A binder at this site had to meet two chemical demands at once. The exposed edge of a β-strand offered backbone groups for hydrogen bonding, while the nonpolar patch beside it, bordered by charged residues, called for side chains of matching shape. The target was a UspA domain-containing protein from Carboxydothermus.

Target sequence: MFKKILVGIDGSAKGDKALEMAIGLAKESGAEIHLVHVIPWPNLPNVFPPGAIAYVPESVIQDLTNELKAKAEKTLKERLLKVEEAGVSGKIKVLEGEPASAIVNYAQEEGVELIVVGNRGISGVKELLLGSVSHKVSQLARCPVLIVK

Starting binder, a 74-residue miniprotein: MTKEEVRKEYVKRIIRVAEKQIREELKKEGKEKEIELLTLYKEGFKGNKHIEAKIKKNGKVLGEYDIFVKDIIN

Predicted starting complex, target first:
């Protein structure tokens, strides 16, 4: 049924219900799992004061970008171990850009047949913001989308 | 199979896996195995449809899922 399943990993250290669900589905169908994390644009405003980005040396921007990528890869590798321990084939991918578009474009390019994402958040406004990424994915995707809350 | 039938099969399999995982968690904890599955078809904005599924025990939500399935055969 599903041969390629994408799981969106948000970088949280908390348990990942979406990943557990994807592992269960992959075991049943023999699918491989693509563990994906997106480094969103613009990642620079979160580190620097508004309006200061134009004055930051390019080497500092590149060092920060490399650091974010390395952290993302570590997060994905930790989760890849869980996938492999469950007897499921997996791979990792770090994407950059707008999260929903990046996920959907990757899924289309790789022939992903199911996108699984979490809907985690802190109660209130942040929960709605996290829902907006998963909502956009559900609107843009050409394959089924499962949101695990 | 029609597009509708393929969509229903995908939803059924997703719900089956979710239920199995929750029952296995309850079994490890030595808790009551009776659960309630609630599914609801909803129309989204501009006619997009999805399914909301909840798995409950004694009024407590143990799992909650939104399943978006579009026509996957053209």
């Amino acid at each position: 049924m599903f041969k390629k399943i994408l799981v969106g990993i948000d970088g949280s250290a908390k348990g990942d219900k979406a990943l557990e669900m994807a592992i269960g589905l992959a075991k049943e169908s023999g699918a491989e799992i693509h563990l994906v994390h997106v480094i969103p644009w613009p990642n620079l405003p979160n580190v620097f004061p508004p309006g200061a980005i134009a004055y930051v040396p390019e080497s500092v921007i590149q060092d920060l970008t490399n650091e974010l990528k390395a952290k993302a890869e570590k997060t994905l590798k930790e989760r890849l171990l869980k996938v492999e321990e469950a007897g499921v084939s997996g791979k990792i991918k770090v994407l950059e850009g707008e999260p929903a578009s990046a996920i959907v474009n990757y899924a289309q390019e790789e022939g992903v047949e199911l996108i699984v994402v979490g809907n985690r958040g802190i109660s209130g406004v942040k929960e709605l913001l996290l829902g907006s990424v998963s909502h956009k994915v559900s609107q843009l995707a050409r394959c089924p989308v499962l949101i695990v809350k | 199979m029609t597009k509708e039938e393929v969509r229903k099969e995908y939803v059924k399999r997703i719900i089956r896996v979710a239920e199995k995982q929750i029952r296995e968690e309850l079994k490890k904890e030595g808790k009551e195995k009776e659960i309630e599955l609630l599914t609801l078809y909803k129309e989204g904005f501009k006619g997009n449809k999805h399914i909301e599924a909840k798995i409950k025990k004694n009024g407590k939500v143990l799992g909650e899922y939104d399943i978006f399935v579009k026509d996957i055969i053209n």

All structures and binding outcomes described here were computational predictions, and none was measured in an experiment.

In the starting model, the binder's third strand paired with the target's strand edge: Glu64, Asp66 and Phe68 made backbone hydrogen bonds to target Lys149, Ile147 and Val145, respectively. Alongside, the binder's first helix laid Ile14, Val17 and Ala18 over the patch formed by target Met21, Leu25 and Leu146. Each step below altered the binder and was compared with the parent, the best design up to that point.

## Step 1: R16L + E64R

R16L + E64R ranked far lower than the starting design. In the parent, Arg16 on the first helix formed a salt bridge with target Glu28, and Glu64 lay against target Lys149. The variant could not be placed reliably on the target. Removing a charge pair while bringing a positive side chain beside a lysine plausibly hurt, though the two effects could not be separated.

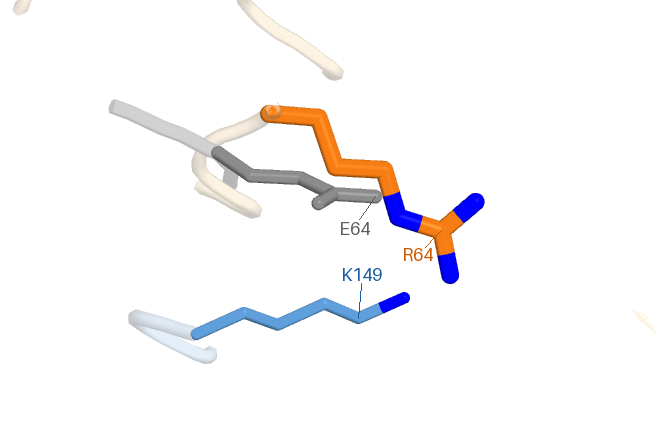
E64R overlaid on the parent's pose near target Lys149, with the old side chain in gray, the new one in orange and the target in blue. Each close-up shows one of several predicted models, with close polar atoms joined by dashes; some don't hold up in repeat predictions, and the text doesn't count them.

## Step 2: I14D + D66K

Predicted binding was sharply reduced by I14D + D66K. Ile14 had nestled among target Met21, Leu25 and Leu146, and Asp66 had formed a salt bridge with target Lys149. No convincing complex emerged. Either change could have been responsible, since burying a carboxylate is costly and a lysine at 66 would face another positive charge.

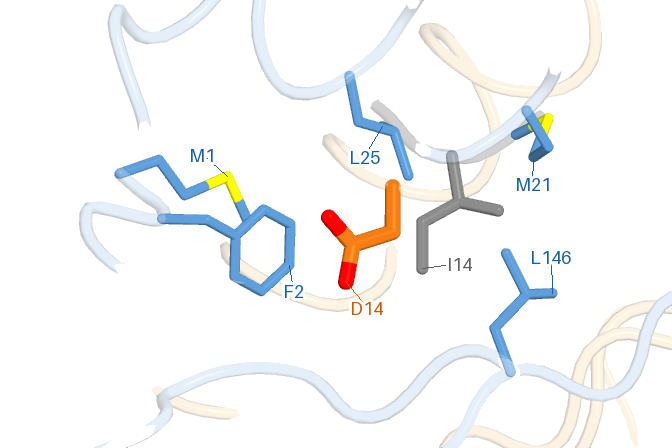
I14D superimposed on the parent's pose, among target Met21, Leu25 and Leu146.

## Step 3: E64M + I72K

With E64M + I72K, the design ranked lower. Met64 preserved the backbone hydrogen bond and packing with target Lys149, although Asp66 lost its packing against target Ile147. Loop position 72 had no consistent contact before or after. Losing a negative charge near the target's lysine may have mattered, but the added Lys72 could not be ruled out.

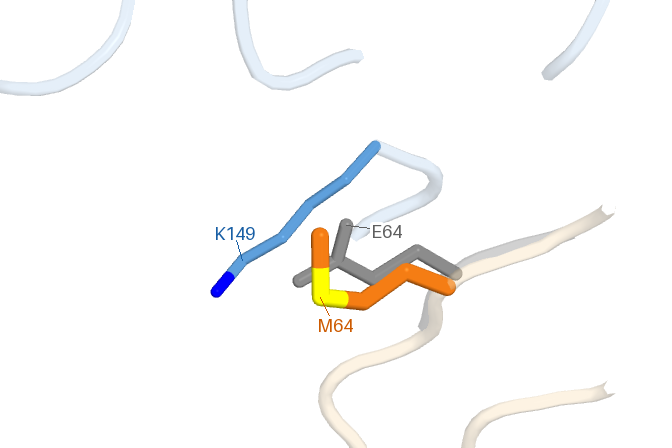
E64M beside target Lys149.

## Step 4: I15L + V69L

I15L + V69L improved predicted binding and became the parent. Helix position 15 made no lasting target contact with either side chain, and in the loop after the third strand, Leu69 only grazed target Pro144, where Val69 had packed. The gains appeared next door: Phe68 now rested against target Val145, and Lys70 against target Arg142 and Cys143, while giving up a hydrogen bond to the backbone of target Gln139. The loop may have settled more favorably, through either change or both.

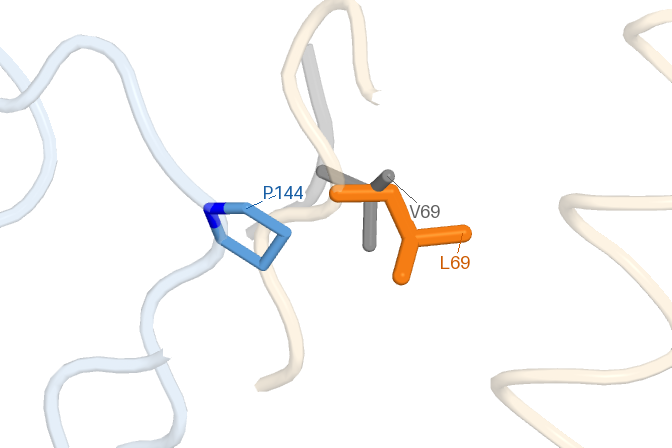
V69L next to target Pro144.

## Step 5: R13I + Y65I

The R13I + Y65I variant ranked much lower. On the helix, Ile13 touched target Met1 as arginine had. On the third strand, Tyr65 had spanned target Met21, Leu146 and Val148, whereas Ile65 reached only the latter two. Ile14 picked up contact with target Met21, and Asp66 stopped packing against target Ile147. A shorter, branched side chain perhaps filled the ring's space poorly, though position 13 may also have contributed.

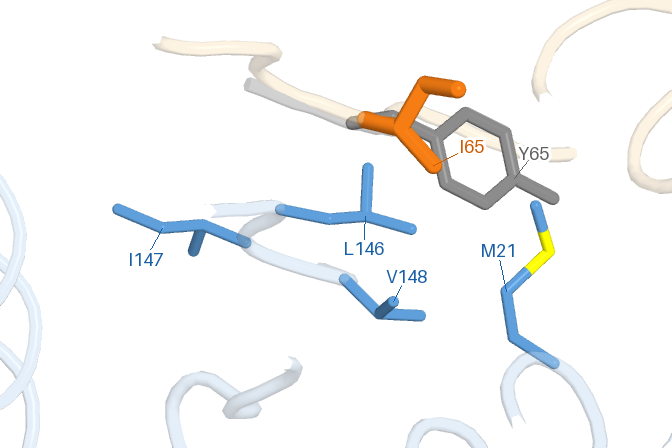
Y65I with target Met21, Leu146, Ile147 and Val148.

## Step 6: R13Y + L62R

R13Y + L62R ranked higher, and both changes were carried forward. Where Arg13 had met only target Met1, Tyr13 also reached target Phe2, Leu25 and Glu28 and hydrogen-bonded to the backbone of that leucine. Position 62, on the third strand, merely brushed target Lys17 in both designs. The ring's wider coverage was a tempting explanation, but Ile14, Tyr65 and Ile72 each lost some packing, and the tyrosine was not tested alone.

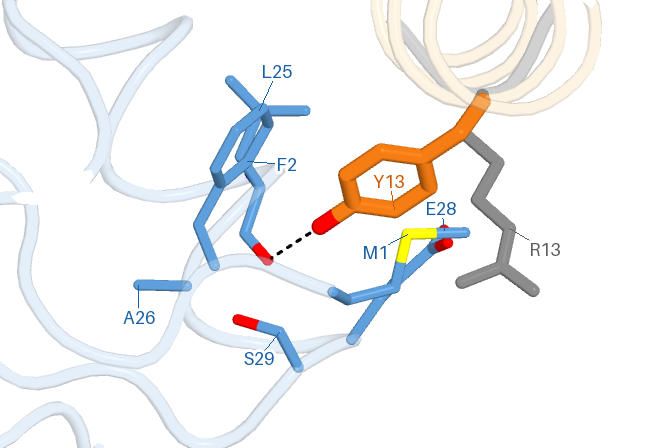
R13Y among target Met1, Phe2, Leu25 and Glu28.

## Step 7: Y13R + E32D

Y13R + E32D greatly reduced predicted binding. The first change withdrew the ring from the patch around target Phe2 and Leu25, and the second shortened a loop residue with no regular target contact. The model gave no trustworthy bound arrangement. Because earlier parents had carried Arg13, the contacts did not explain so large a drop.

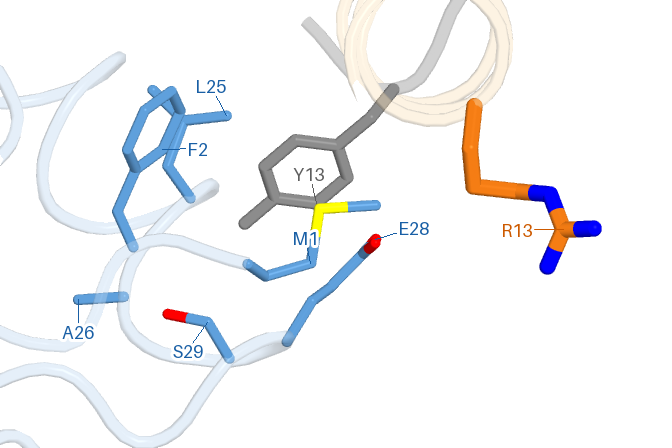
Y13R laid over the parent's pose, near target Met1, Phe2, Leu25 and Glu28.

## Step 8: D66E + F68L

D66E + F68L ranked far below the parent. Both positions belonged to the paired strand, where Asp66 had bridged to target Lys149 and Phe68 had covered target Ser138, Val145 and Ile147. The variant's position on the target was left uncertain. Since the changes preserved charge and hydrophobic character, the result suggested that length or shape mattered at one or both sites.

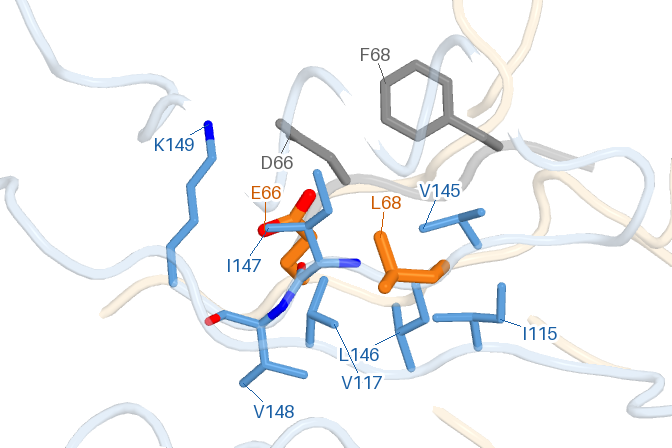
D66E + F68L overlaid on the parent's pose, along target Val145 through Lys149.

## Step 9: Y13V + K20R

Predicted binding was essentially unchanged by Y13V + K20R, so the parent stayed. Val13 retained contact with target Met1 and Glu28 but lost target Phe2 and Leu25, along with the hydrogen bond. Further along the helix, Arg20 formed a salt bridge with target Glu28, which Lys20 had scarcely reached. Tyr10, Ile14 and Ile72 also gained packing, so gains and losses may have balanced.

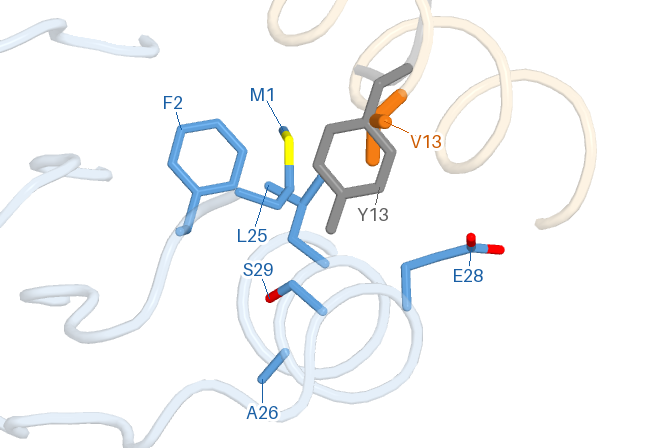
Y13V facing target Met1, Phe2, Leu25 and Glu28.

## Step 10: K20Q + Y65H

The ranking fell steeply with K20Q + Y65H. Lys20 had made only glancing contact with target Glu28, while Tyr65 had sat against target Leu146 and Val148. No dependable complex was predicted. The smaller, more polar histidine on a nonpolar surface seemed the likelier cause, although the loss of charge at 20 came with it.

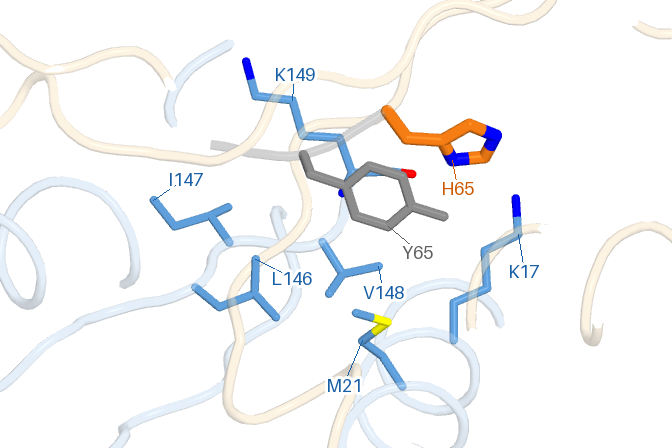
Y65H superimposed on the parent's pose, with target Met21, Leu146 and Val148.

## Step 11: Q21F + I67M

Q21F + I67M ranked much lower than the parent. Gln21 on the helix had donated a hydrogen bond to the backbone of target Glu20, and Ile67 on the third strand had skimmed target Val145 and Leu146. The variant had no well-defined placement. Phenylalanine could not supply that hydrogen bond and may have crowded the site, while methionine might have disturbed the binder's own packing.

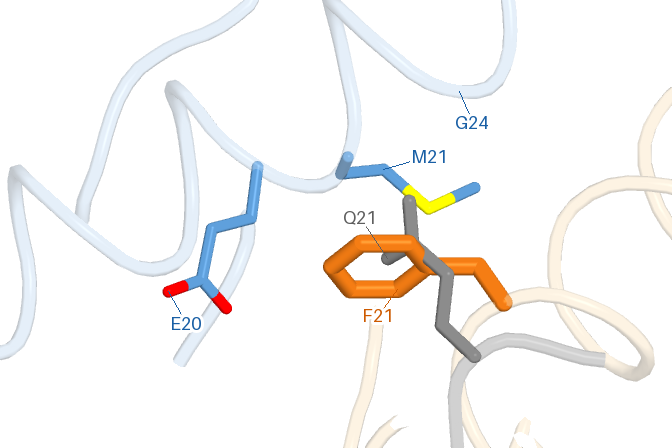
Q21F set onto the parent's pose, beside target Glu20, Met21 and Gly24.

## Step 12: Y13R + I51Y

Predicted binding improved with Y13R + I51Y, making this the new parent. Arg13 again touched only target Met1, but Ile14 regained target Leu25 and Ile72 regained target Pro144. Position 51, on the second strand, had no persistent target contact as either residue, so any benefit from Tyr51 was presumably indirect. The same reversal at 13 had accompanied a large loss in step 7, showing how much an outcome could depend on the partner change.

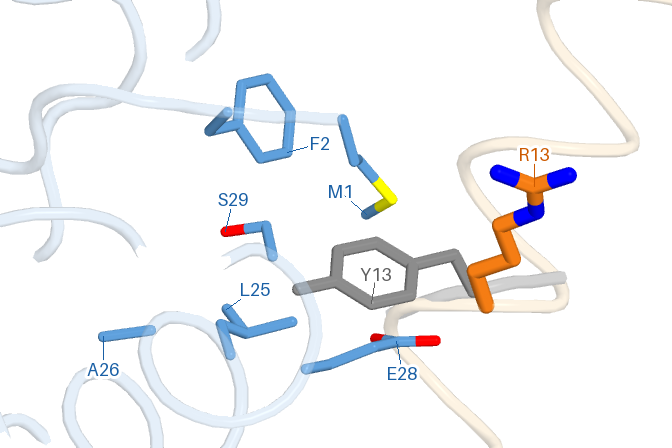
Y13R with target Met1, Phe2, Leu25 and Glu28.

## Step 13: F68H + L69P

F68H + L69P strongly reduced predicted binding. Phe68 had supplied both nonpolar packing and a backbone hydrogen bond to target Val145, whereas Leu69 had hardly touched target Pro144. The prediction did not settle on a credible complex. Histidine probably suited the surface less well, and proline, with its constrained backbone and missing amide hydrogen, may have distorted the end of the strand.

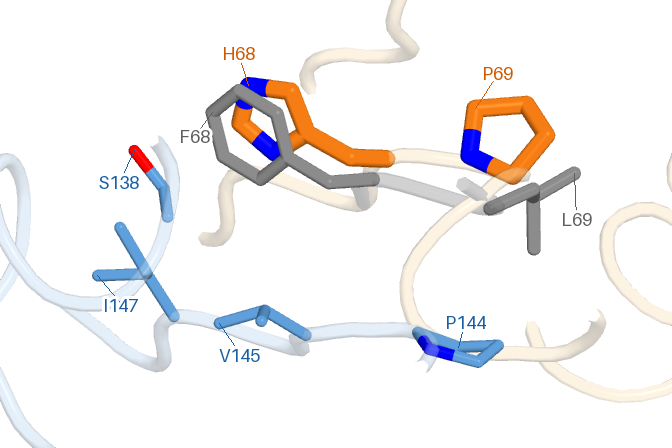
F68H + L69P overlaid on the parent's pose, near target Ser138, Pro144, Val145 and Ile147.

## Step 14: V17L + I67V

The design carrying V17L + I67V ranked far lower. Leu17 kept valine's contacts with target Met21, Gly24 and Leu25 but lost target Glu28, and position 67 remained marginal. Elsewhere, binder Glu25 came close to the like-charged target Glu20, and Asn48 lost its hydrogen bond to the backbone of target Ser138. One reading was that the larger leucine, opposite a glycine where the helices approached closely, nudged the binder out of position.

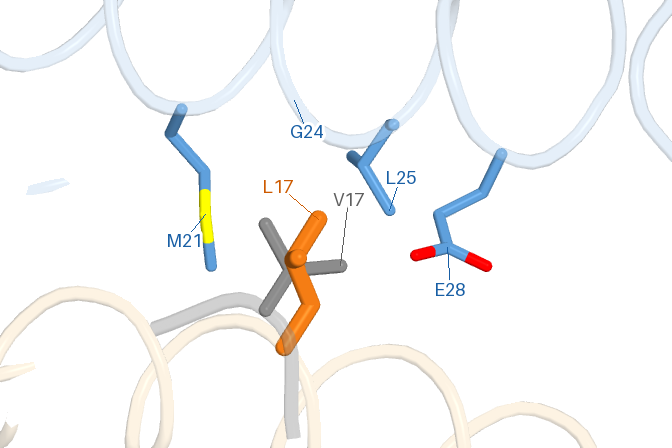
V17L against target Met21, Gly24, Leu25 and Glu28.

## Step 15: K46S + K70Y

A large reduction in predicted binding followed K46S + K70Y. Lys46 had occupied a loop without stable target contact, but Lys70 had stretched along target Arg142, Cys143 and Pro144 and hydrogen-bonded to the backbone of target Ser138. No reliable binding geometry was found. A rigid ring may have been unable to follow the path of the slender lysine.

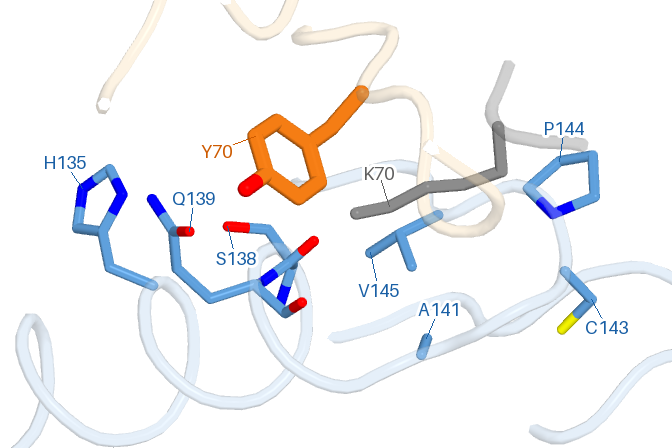
K70Y laid over the parent's pose, among target Ser138, Gln139, Cys143 and Pro144.

## Step 16: I14V + K70H

I14V + K70H ranked lower. Val14 held on to target Leu25 and Leu146 but lost target Phe2, while His70 kept the hydrogen bond to target Ser138 but no longer lay against target Arg142. Asn48 and Tyr65 also lost contacts. Both new side chains were shorter, and extra packing by Tyr10 and a salt bridge from Arg16 to target Glu28 apparently did not compensate.

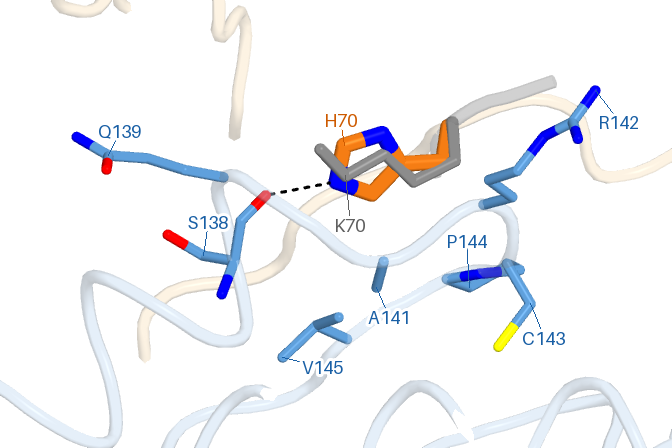
K70H with target Ser138, Arg142, Cys143 and Pro144.

## Step 17: R13L + N48S

R13L + N48S reduced predicted binding. Leu13 extended arginine's contact with target Met1 to target Phe2, Leu25 and Glu28, and Arg16 gained a salt bridge. In contrast, the loop residue Asn48 had hydrogen-bonded to target Ser138 and leaned on target Gln139, and Ser48 maintained none of this. Lys70 also lost target Arg142. The polar loop contacts seemed to be worth more than added coverage at 13.

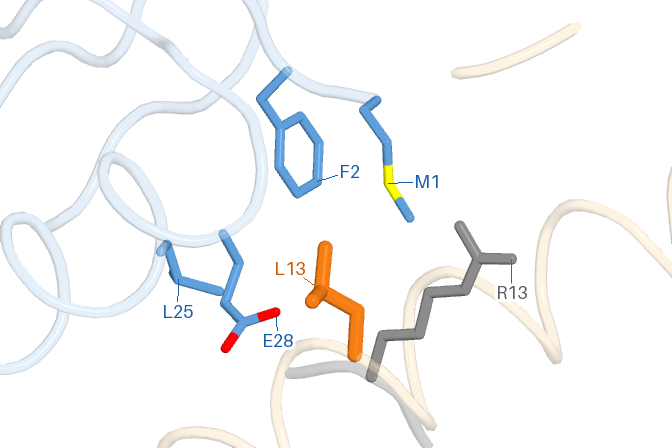
R13L beside target Met1, Phe2, Leu25 and Glu28.

## Step 18: F45Y + E64D

F45Y + E64D ranked about level with the parent and was not kept. Phe45, in a loop, had only grazed target Gln139, whereas Tyr45 made a backbone hydrogen bond with it and packed against target His135. Asp64 preserved the charge, backbone pairing and packing at target Lys149, which Asp66 now also packed against. The extra contacts brought no evident advantage.

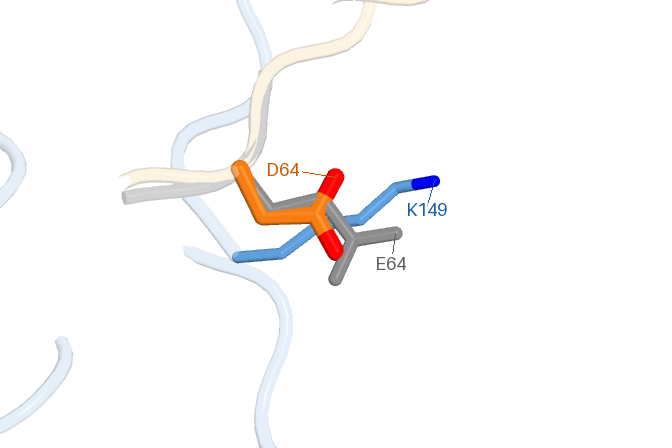
E64D next to target Lys149.

## The best design and what the site favored

The design from step 12 was the best overall: MTKEEVRKEYVKRILRVAEKQIREELKKEGKEKEIELLTLYKEGFKGNKHYEAKIKKNGKVRGEYDIFLKDIIN

It ranked far higher than the start and had a confidently predicted interface. It carried I15L + I51Y + L62R + V69L, with position 13 back to arginine. None of the new side chains made more than a glancing target contact, so they probably acted by adjusting how the binder presented its existing interface.

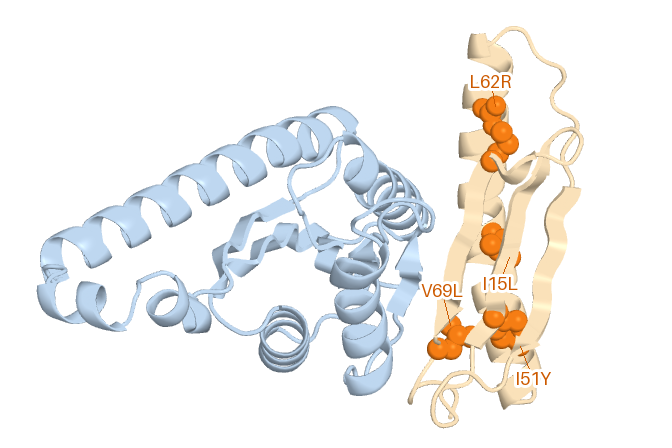
The final complex, with the target in pale blue, the binder in pale orange and the side chains that differ from the start as orange spheres.

Because changes came in pairs, the preferences at individual positions remained inferences. Above all, the predictions favored a binder strand paired with target Val145, Ile147 and Lys149. That strand fared best with an acidic residue at 64 and aspartate at 66 near the target's lysine, and with the large aromatic Tyr65 and Phe68 on the nonpolar surface.

On the helix, the predictions favored Ile14 in the hydrophobic patch, compact Val17 opposite target Gly24, and Gln21 as a hydrogen-bond donor. Tyr10 and Ala18 added packing but were never varied, and position 13 accepted quite different side chains depending on context. In the loops, Asn48 and the long, flexible Lys70 were preferred for reaching target Ser138 and its neighbors.

The predictions argued against charge in the nonpolar patch, positive residues facing target Lys149, smaller or more polar replacements for the strand's aromatics, added bulk at 17, 21 or 70, and proline just after the paired strand. Additional contacts alone were a poor guide, as the higher-ranking designs kept these central residues intact and differed in the positions around them.